Side-Chain Substitutions in a Nanobody Designed Against a MarR Family Regulator

The target is a MarR family DNA-binding transcriptional regulator from Bacteroidota, or possibly one domain of it: MSEDFLIEMGYAGLTGRLKRLSDAFMYQTRDFYREHDSEIEPNWHMIFLLLQKNETMTVTEIADALQLSHPAIVKLINKMKKRGYINSNLDPKDNRRYNLVLSQKAKKELPVLEAYWEAGNKALEEMLEHNTLLLEQLEQLEARMAEADFKTRMDKLLINE

The starting binder is a nanobody, numbered sequentially along its chain: QVQLQESGGGLVQAGGSLRLSCAASGRTLSNFIVGWFRQAPGTEREFVAAIVLIIDRTYYADSVKGRFTISIDKAKNTVYLQMNSLKPEDTAVYYCAALDLSIKKAIYDYWGQGTQVTVSS

The predicted pose of the binder on its target:
């Protein structure tokens, strides 16, 4: 076998390489947290930032902001609540809505957590040689997917246009 | 390896102001989080404010937001807590503490001796 078959395959290996990189970042970030005695998970980072910025949000608002499914966000929120990072309160105007806020535990830990997240930001900047080329290409791909999703584009090509 | 010395405490009337200082010696604070904590008699020590020097960000407990400001003078290696609109409930011993981000154990290992703040009605 070659050293890296996914690289050899060009476009055919692209989605595999993206998944592999995403998984590697997730695992390495989790290892960093555990080594520094932090119990948080890498995929909680954006929820911390949203709740810090907006002070209170519903699950639906978080799901919309992150472009993730409602069930995916419920699962994350439940884990964060179990570990004491999020509290929920009944909406005073609607007793069937729960407003989510960062707990006092979360607020106490934020200074350390934000230092870790900035170290991650700086590490990515260094790995990318302080340029924005990857970010620009991601933006372009996301825009193209919004115009017509991948399935639709594949269907069109099989119809032979 | 870093020593912290608080100063600036005292007696002040409600609505008044005080500025606490935390002078650090032994090491520069560049890779530290510096925080202020307080403890009133019969209570647990509570977080007041922190500054994370590497990202230049400040954090405040809800009870002091808008009234207290944490800042640093890097040349003097000194962190300040400006306390305005003081209330009797702010009465406590105030402690400066430092957390060294360059080590893997992210806890406040360095503490000053404390300075008393008393707010009379």
């Amino acid at each position: 076998m070659s050293e890296d078959f996914l690289i050899e395959m060009g476009y055919a290996g692209l989605t595999g390489r993206l998944k592999r990189l995403s998984d590697a970042f997730m695992y390495q970030t989790r290892d960093f947290y555990r080594e520094h005695d932090s119990e948080i998970e890498p995929n909680w980072h954006m929820i911390f930032l949203l709740l810090q910025k907006n002070e209170t949000m519903t699950v639906t608002e978080i799901a919309d902001a992150l472009q993730l499914s409602h069930p995916a966000i419920v699962k994350l929120i439940n884990k964060m609540k179990k570990r004491g990072y999020i509290n929920s309160n009944l909406d005073p105007k609607d007793n069937r809505r729960y407003n989510l806020v960062l707990s006092q535990k979360a607020k106490k830990e934020l200074p350390v957590l934000e230092a870790y997240w900035e170290a991650g930001n700086k590490a990515l900047e260094e790995m990318l040689e302080h340029n924005t080329l990857l970010l620009e290409q991601l933006e372009q791909l996301e825009a193209r997917m919004a115009e017509a999703d991948f399935k639709t584009r594949m269907d069109k090509l099989l119809i032979n246009e | 390896q870093v020593q912290l010395q608080e100063s600036g405490g005292g007696l002040v009337q409600a609505g008044g102001s005080l500025r606490l200082s935390c002078a650090a010696s032994g090491r520069t604070l560049s890779n530290f989080i510096v925080g202020w904590f307080r403890q009133a008699p019969g209570t647990e020590r509570e977080f007041v404010a922190a500054i994370v020097l590497i990202i230049d960000r400040t954090y405040y407990a809800d009870s002091v937001k808008g009234r207290f400001t944490i800042s640093i003078d890097k040349a003097k290696n000194t962190v300040y807590l400006q306390m305005n609109s003081l209330k009797p409930e702010d009465t406590a011993v105030y402690y400066c503490a430092a957390l060294d981000l360059s080590i893997k154990k992210a806890i406040y290992d360095y503490w000053g001796q404390g300075t008393q703040v008393t707010v009379s009605s």

Every structure described here, and every rise, fall or lack of change in affinity, is a computational estimate rather than a measurement.

With Ile33→Val + Tyr59→Val, the binder is predicted to bind more tightly. In CDR1, Val33 keeps its hold on target Pro111 but leaves Val112. In CDR2, Val59 still lies against target Leu110 and Pro111 but gives up the tyrosine's hydrogen bond to Glu114. The binder's framework gains contacts, Phe37 with target Lys108 and Phe47 with Lys107 and Lys108, so the smaller side chains may let it settle closer. Neither substitution can be credited alone, and both enter the working design.

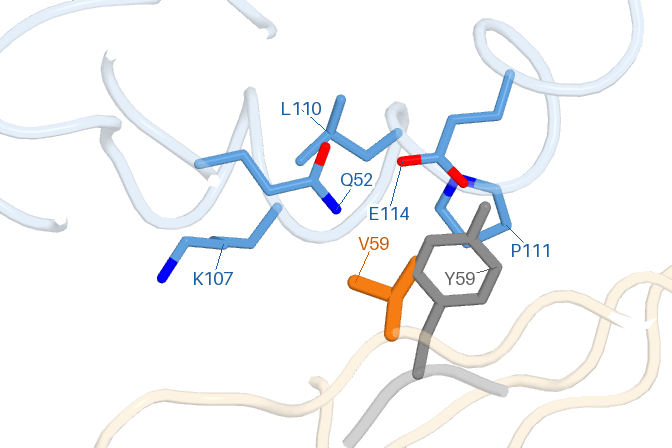
Tyr59→Val near target Leu110, Pro111 and Glu114, with the old side chain gray, the new one orange and target residues blue. Only one of the repeated predictions is pictured each time, with dashes for its possible hydrogen bonds; the text counts only contacts that most of the models share.

Ala106→Ile, in CDR3, brings a predicted gain in affinity. The alanine only grazes target His36, Val112 and Tyr116, whereas isoleucine rests against Asp37, Ser38, Glu109 and Val112 and forms a backbone hydrogen bond to Asp37. The larger hydrophobic group probably fills spare room between the target's loop and helix. Binder Phe47 also gains a backbone hydrogen bond to target Gln104. Ile106 is carried forward.

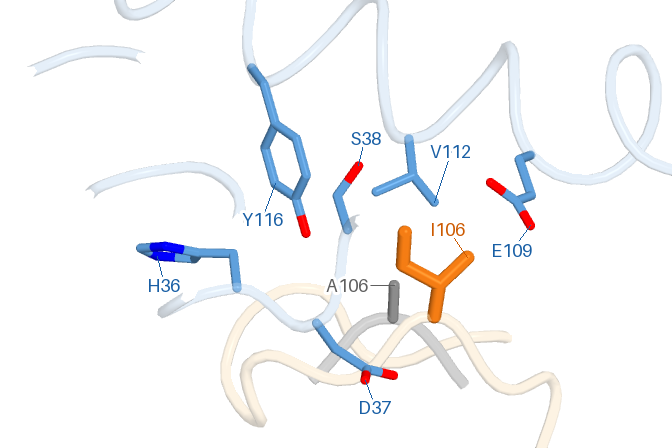
Ala106→Ile beside target Asp37, Ser38, Glu109 and Val112.

As a result of Arg57→Lys + Val59→Tyr, both in CDR2, much of the computed affinity is lost. Arginine forms salt bridges to target Glu114 and Glu118, but lysine reaches only the first. Tyr59 recovers its hydrogen bond to Glu114, while binder Phe47 loses target Gln104 and Lys107. This fits the idea that a bulky residue at 59 holds the framework away, although the lysine may also contribute. The working design stands.

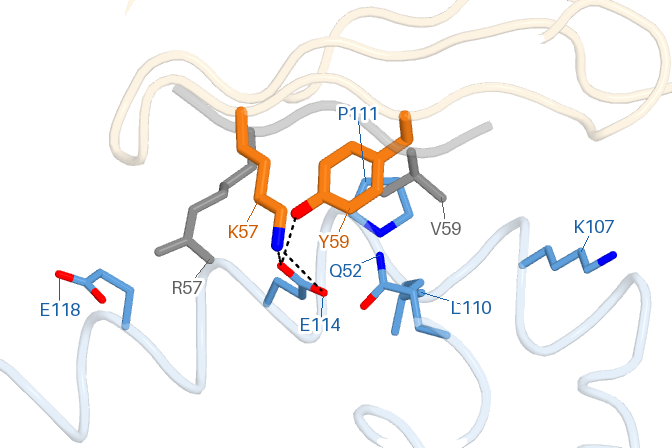
Val59→Tyr + Arg57→Lys with target Leu110, Pro111, Glu114 and Glu118.

Lys105→Ser, in CDR3, likely binds far more loosely than the working design and is not kept. The lysine only brushes target Asp37, yet the serine variant cannot be placed reliably on the target. So slight a contact does not explain so large a loss.

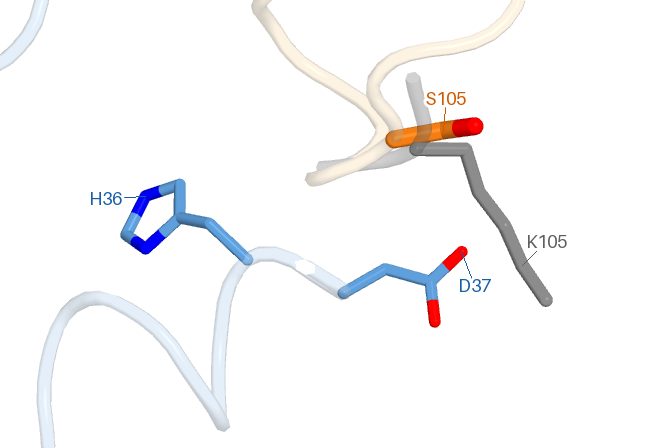
Lys105→Ser near target His36 and Asp37.

Once Ile107→Lys is introduced in CDR3, the binder is expected to bind more loosely. The isoleucine has no lasting contact with the target, and the lysine only skims Asp37 despite their opposite charges. Binder Ile106 loses its backbone hydrogen bond to that aspartate, hinting at a shifted loop, but the cause remains uncertain. Ile107 stays.

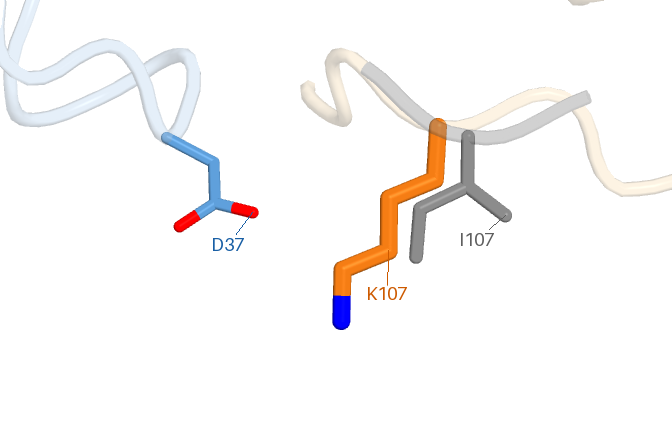
Ile107→Lys near target Asp37.

Val33→Met + Ile55→Val + Leu101→Tyr gives a large predicted loss in affinity and is set aside. The original residues, one from each CDR, cover a target helix: Val33 on Pro111, Ile55 on Glu114, Ala115 and Glu118, and Leu101 on Val112 and Ala115. No dependable complex emerges. Enlarging two side chains and shortening the third may spoil a close fit.

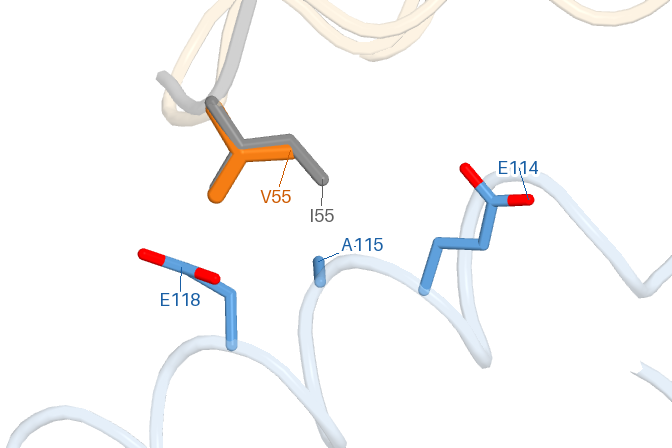
Ile55→Val, laid onto the earlier design's pose, with target Glu114, Ala115 and Glu118.

With Val59→Thr + Leu101→Tyr + Ile106→Val, modelled affinity drops steeply, and the variant is dropped. Its position on the target is uncertain. Threonine brings a hydroxyl to the nonpolar contact with target Leu110 and Pro111, tyrosine adds bulk over Val112 and Ala115, and valine shortens the reach toward Asp37 and Ser38. Any of these could be responsible.

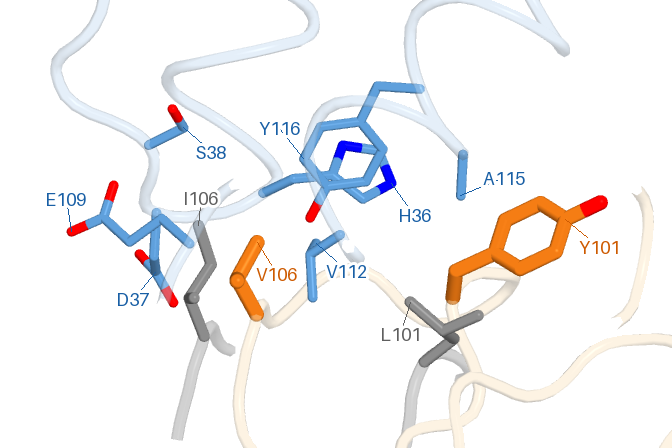
Ile106→Val + Leu101→Tyr with target Asp37, Ser38, Val112 and Ala115.

Ile55→Thr + Arg57→Thr + Leu99→Arg is likely far weaker than the working design, which is retained. No credible binding mode is found. The threonines remove hydrophobic surface and a positive charge from CDR2 beside target Glu114 and Glu118, while arginine puts a charge where CDR3 meets target Val112. Each is a plausible chemical mismatch.

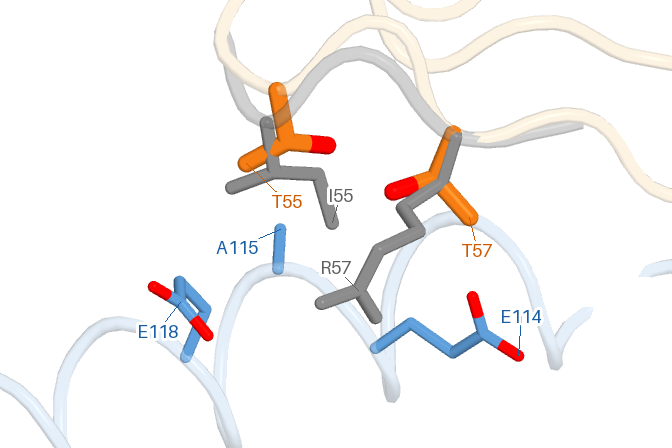
Ile55→Thr + Arg57→Thr, laid onto the earlier design's pose, with target Glu114, Ala115 and Glu118.

Under Val33→Arg + Ile54→Thr + Tyr108→Leu, the binder is predicted to hold the target much more loosely, and none of the three is kept. The complex is poorly defined. Arginine seems ill suited to the nonpolar ring of target Pro111, and leucine cannot make the hydrogen bond from Tyr108, in CDR3, to the backbone of target Lys108. Ile54, in CDR2, has no regular contact to lose.

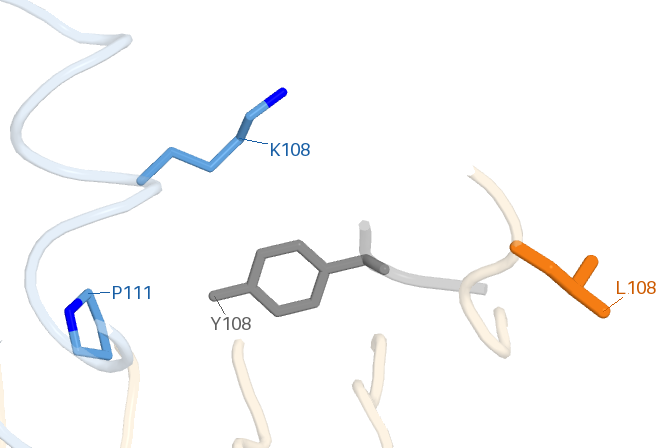
Tyr108→Leu, laid onto the earlier design's pose, with target Lys108 and Pro111.

Ile103→Lys + Lys105→Ser, both in CDR3, yields essentially no change in predicted affinity. Position 103 stays clear of the target, and Ser105 lightly touches target His36 and Tyr116 in place of Asp37. Binder Ile106 loses its hydrogen bond to Asp37, and Tyr108 no longer rests on target Lys108. The serine that fared badly alone is tolerated here, for reasons the contacts do not reveal. The working design is unchanged.

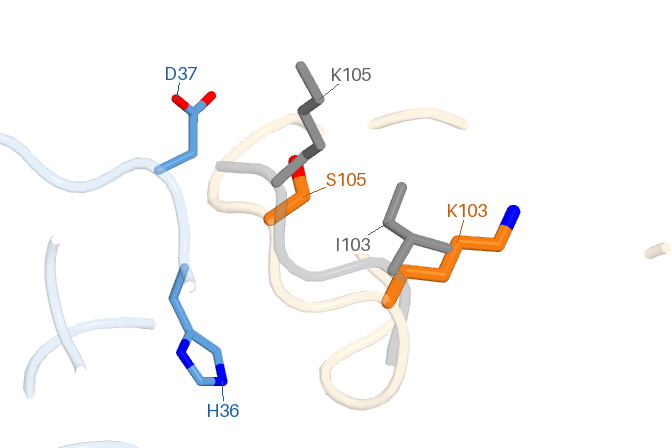
Lys105→Ser + Ile103→Lys near target His36 and Asp37.

Through Val34→Thr + Lys105→Ser + Asp109→Gln, computed affinity is gained. Ser105 now makes a backbone hydrogen bond to target Tyr116. Binder Ile106 also reaches Tyr116, though it loses its hydrogen bond to Asp37, and Val33 regains target Val112. Positions 34, in CDR1, and 109, in CDR3, make no steady contact before or after, so they may act through loop shape or charge. Both tolerated Ser105 variants preserve the binder's net charge, unlike the serine alone, which could matter on this acidic surface. All three substitutions join the working design.

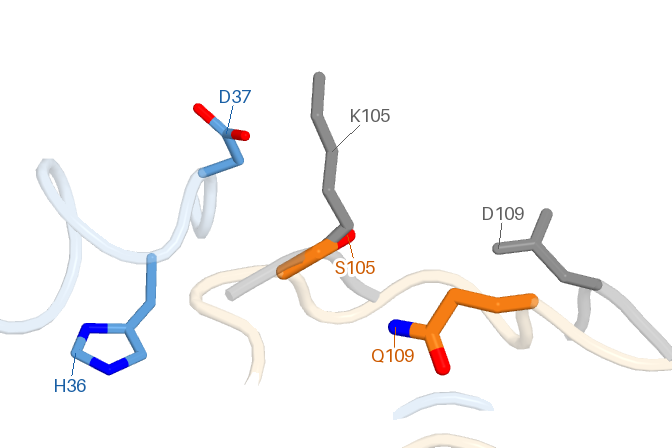
Lys105→Ser + Asp109→Gln near target His36 and Asp37.

Leu101→Phe, in CDR3, likely binds far more weakly than the working design and is discarded. Leucine covers target Val112 and Ala115, whereas the ring shifts to Ala115 and Tyr116. Binder Ser105 and Phe47 lose their backbone hydrogen bonds, and Ile106 leaves target Ser38. An aromatic group appears too bulky here, consistent with the variants containing Tyr101.

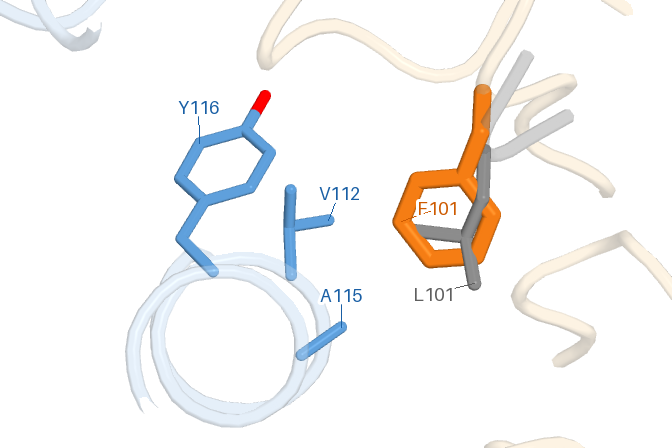
Leu101→Phe with target Val112, Ala115 and Tyr116.

After Arg57→Lys + Ile106→Thr + Gln109→Arg, the binder is expected to bind less tightly. Lys57 forms a salt bridge with target Glu114, which the arginine by now hardly reaches, and position 109 remains out of contact. However, Thr106 keeps only target Val112 and Tyr116, releasing Asp37, Ser38 and Glu109, and binder Ser105 loses its hydrogen bond. The lost packing may outweigh the new ion pair. The variant is not adopted.

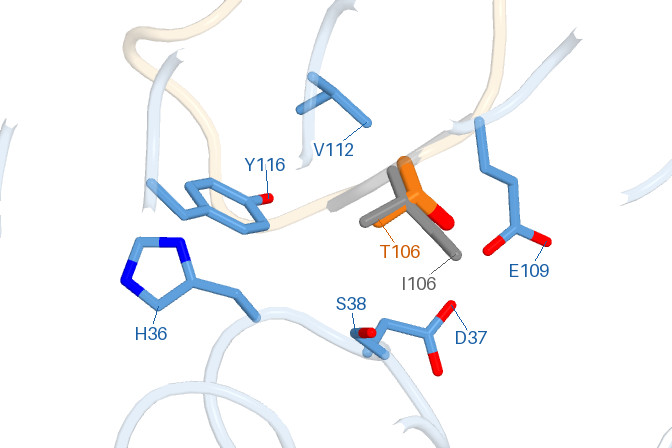
Ile106→Thr with target Asp37, Ser38, Glu109, Val112 and Tyr116.

Ile55→Tyr + Lys104→His + Ile106→Arg produces a large loss in modelled affinity and is passed over. No reliable arrangement is obtained. In CDR3, Lys104 lies along target Glu35 and His36 and forms a salt bridge with Glu35, which the shorter, mostly neutral histidine is unlikely to preserve. Tyrosine and arginine may also crowd the sites that the two isoleucines fill.

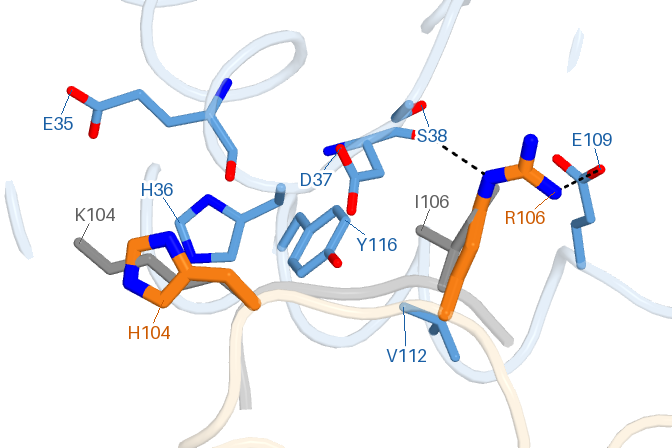
Ile106→Arg + Lys104→His with target Glu35, His36, Asp37 and Val112.

As a result of Ala50→Pro + Leu101→Tyr + Ser105→Leu, predicted affinity falls sharply, and the working design remains. The variant finds no settled position. Ala50, at the start of CDR2, touches target Pro111, and proline could distort the backbone there. Position 101 again carries a ring, and leucine may disturb the bond from position 105 to target Tyr116.

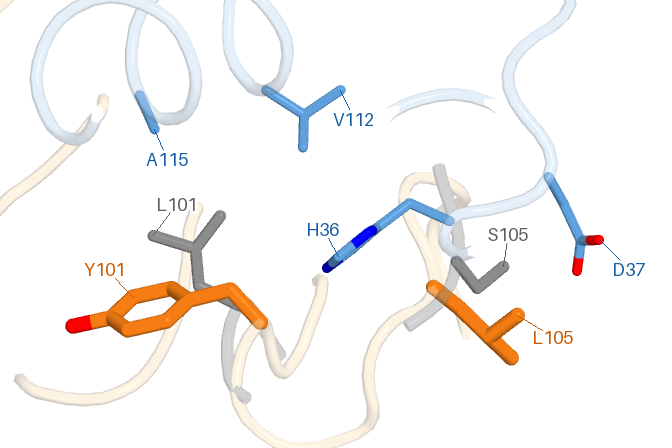
Leu101→Tyr + Ser105→Leu, laid onto the earlier design's pose, with target His36, Asp37, Val112 and Ala115.

Val33→Met + Val52→Ile + Lys104→Tyr is likely a much looser binder than the working design and is not retained. Its placement is again unresolved. Both valines that sit on target Pro111 from CDR1 and CDR2 are enlarged, and the charge paired with target Glu35 is removed. These effects cannot be separated.

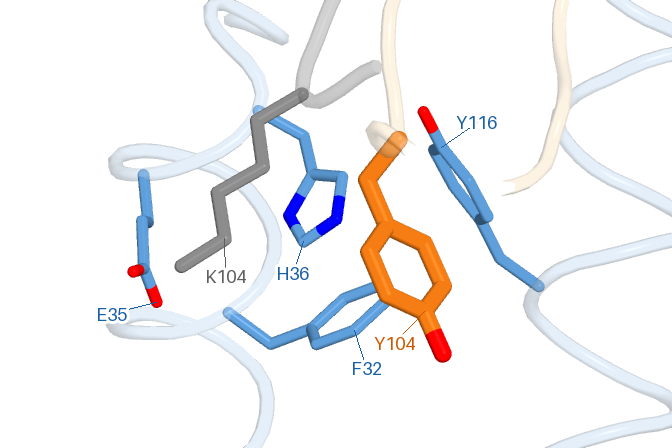
Lys104→Tyr, laid onto the earlier design's pose, with target Glu35, His36 and Tyr116.

With Ser105→Gly + Ile106→Gly, the binder is predicted to bind far more loosely, and the pair is rejected. No trustworthy complex results. Glycine removes the side chain spanning target Asp37, Ser38, Glu109, Val112 and Tyr116, and two in succession probably make CDR3 more flexible.

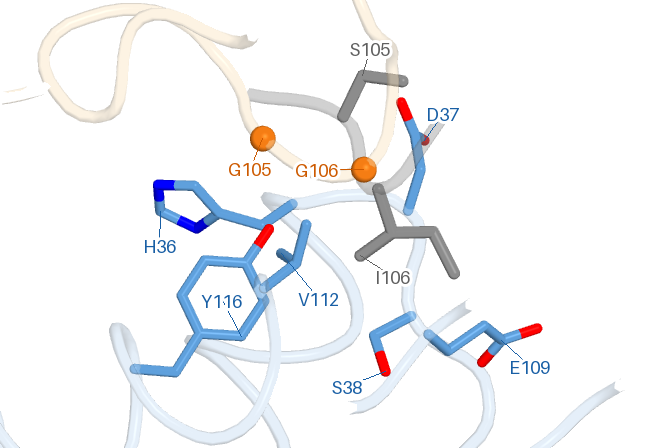
Ile106→Gly + Ser105→Gly with target Asp37, Ser38, Glu109, Val112 and Tyr116.

Val52→Leu, in CDR2, causes a large predicted loss in affinity and is not kept. Leucine retains target Pro111 and adds Ala115, but binder Phe47 loses Pro111, Ile106 loses target Asp37, and Ser105 loses its bond to target Tyr116. One extra carbon appears enough to displace distant parts of the interface.

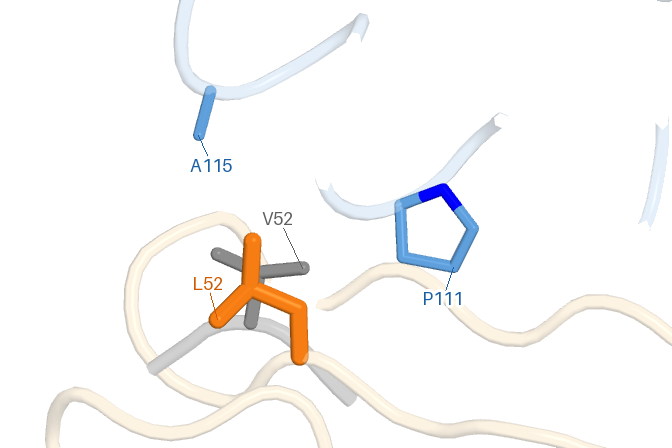
Val52→Leu with target Pro111 and Ala115.

The best design overall carries Ile33→Val + Val34→Thr + Tyr59→Val + Lys105→Ser + Ala106→Ile + Asp109→Gln. Its predicted binding is far better than that of the starting nanobody, and its interface is modelled with moderate confidence.

Its sequence is: QVQLQESGGGLVQAGGSLRLSCAASGRTLSNFVTGWFRQAPGTEREFVAAIVLIIDRTVYADSVKGRFTISIDKAKNTVYLQMNSLKPEDTAVYYCAALDLSIKSIIYQYWGQGTQVTVSS

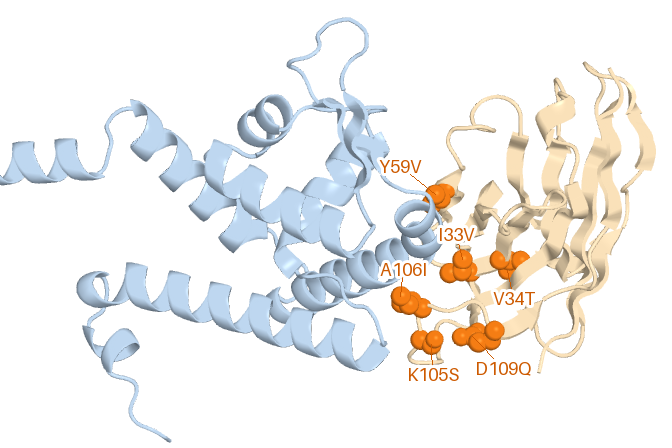
The whole final complex, with the target pale blue, the binder pale orange and side chains that differ from the start as orange spheres.

On this target, the predictions favor a close aliphatic fit around Pro111, Val112 and Ala115. The binder supplies it with small side chains at Val33, Ala50, Val52 and Val59, together with Ile55, Leu99 and Leu101. Binder position 106 does best as isoleucine, bridging the target's Asp37–Ser38 loop and the helix. Framework Phe37 and Phe47 rest on target Lys108, and salt bridges join binder Lys104 to target Glu35 and binder Asp62 to target Lys107, though these contacts are not tested singly. Ser105, bonded to target Tyr116, is favored only alongside its accompanying substitutions. The clearest things to avoid are an aromatic ring at binder position 101, leucine at 52 and lysine at 107. Combined variants also argue against polar or charged replacements at the hydrophobic positions, and against trading packing for an extra bond to target Glu114.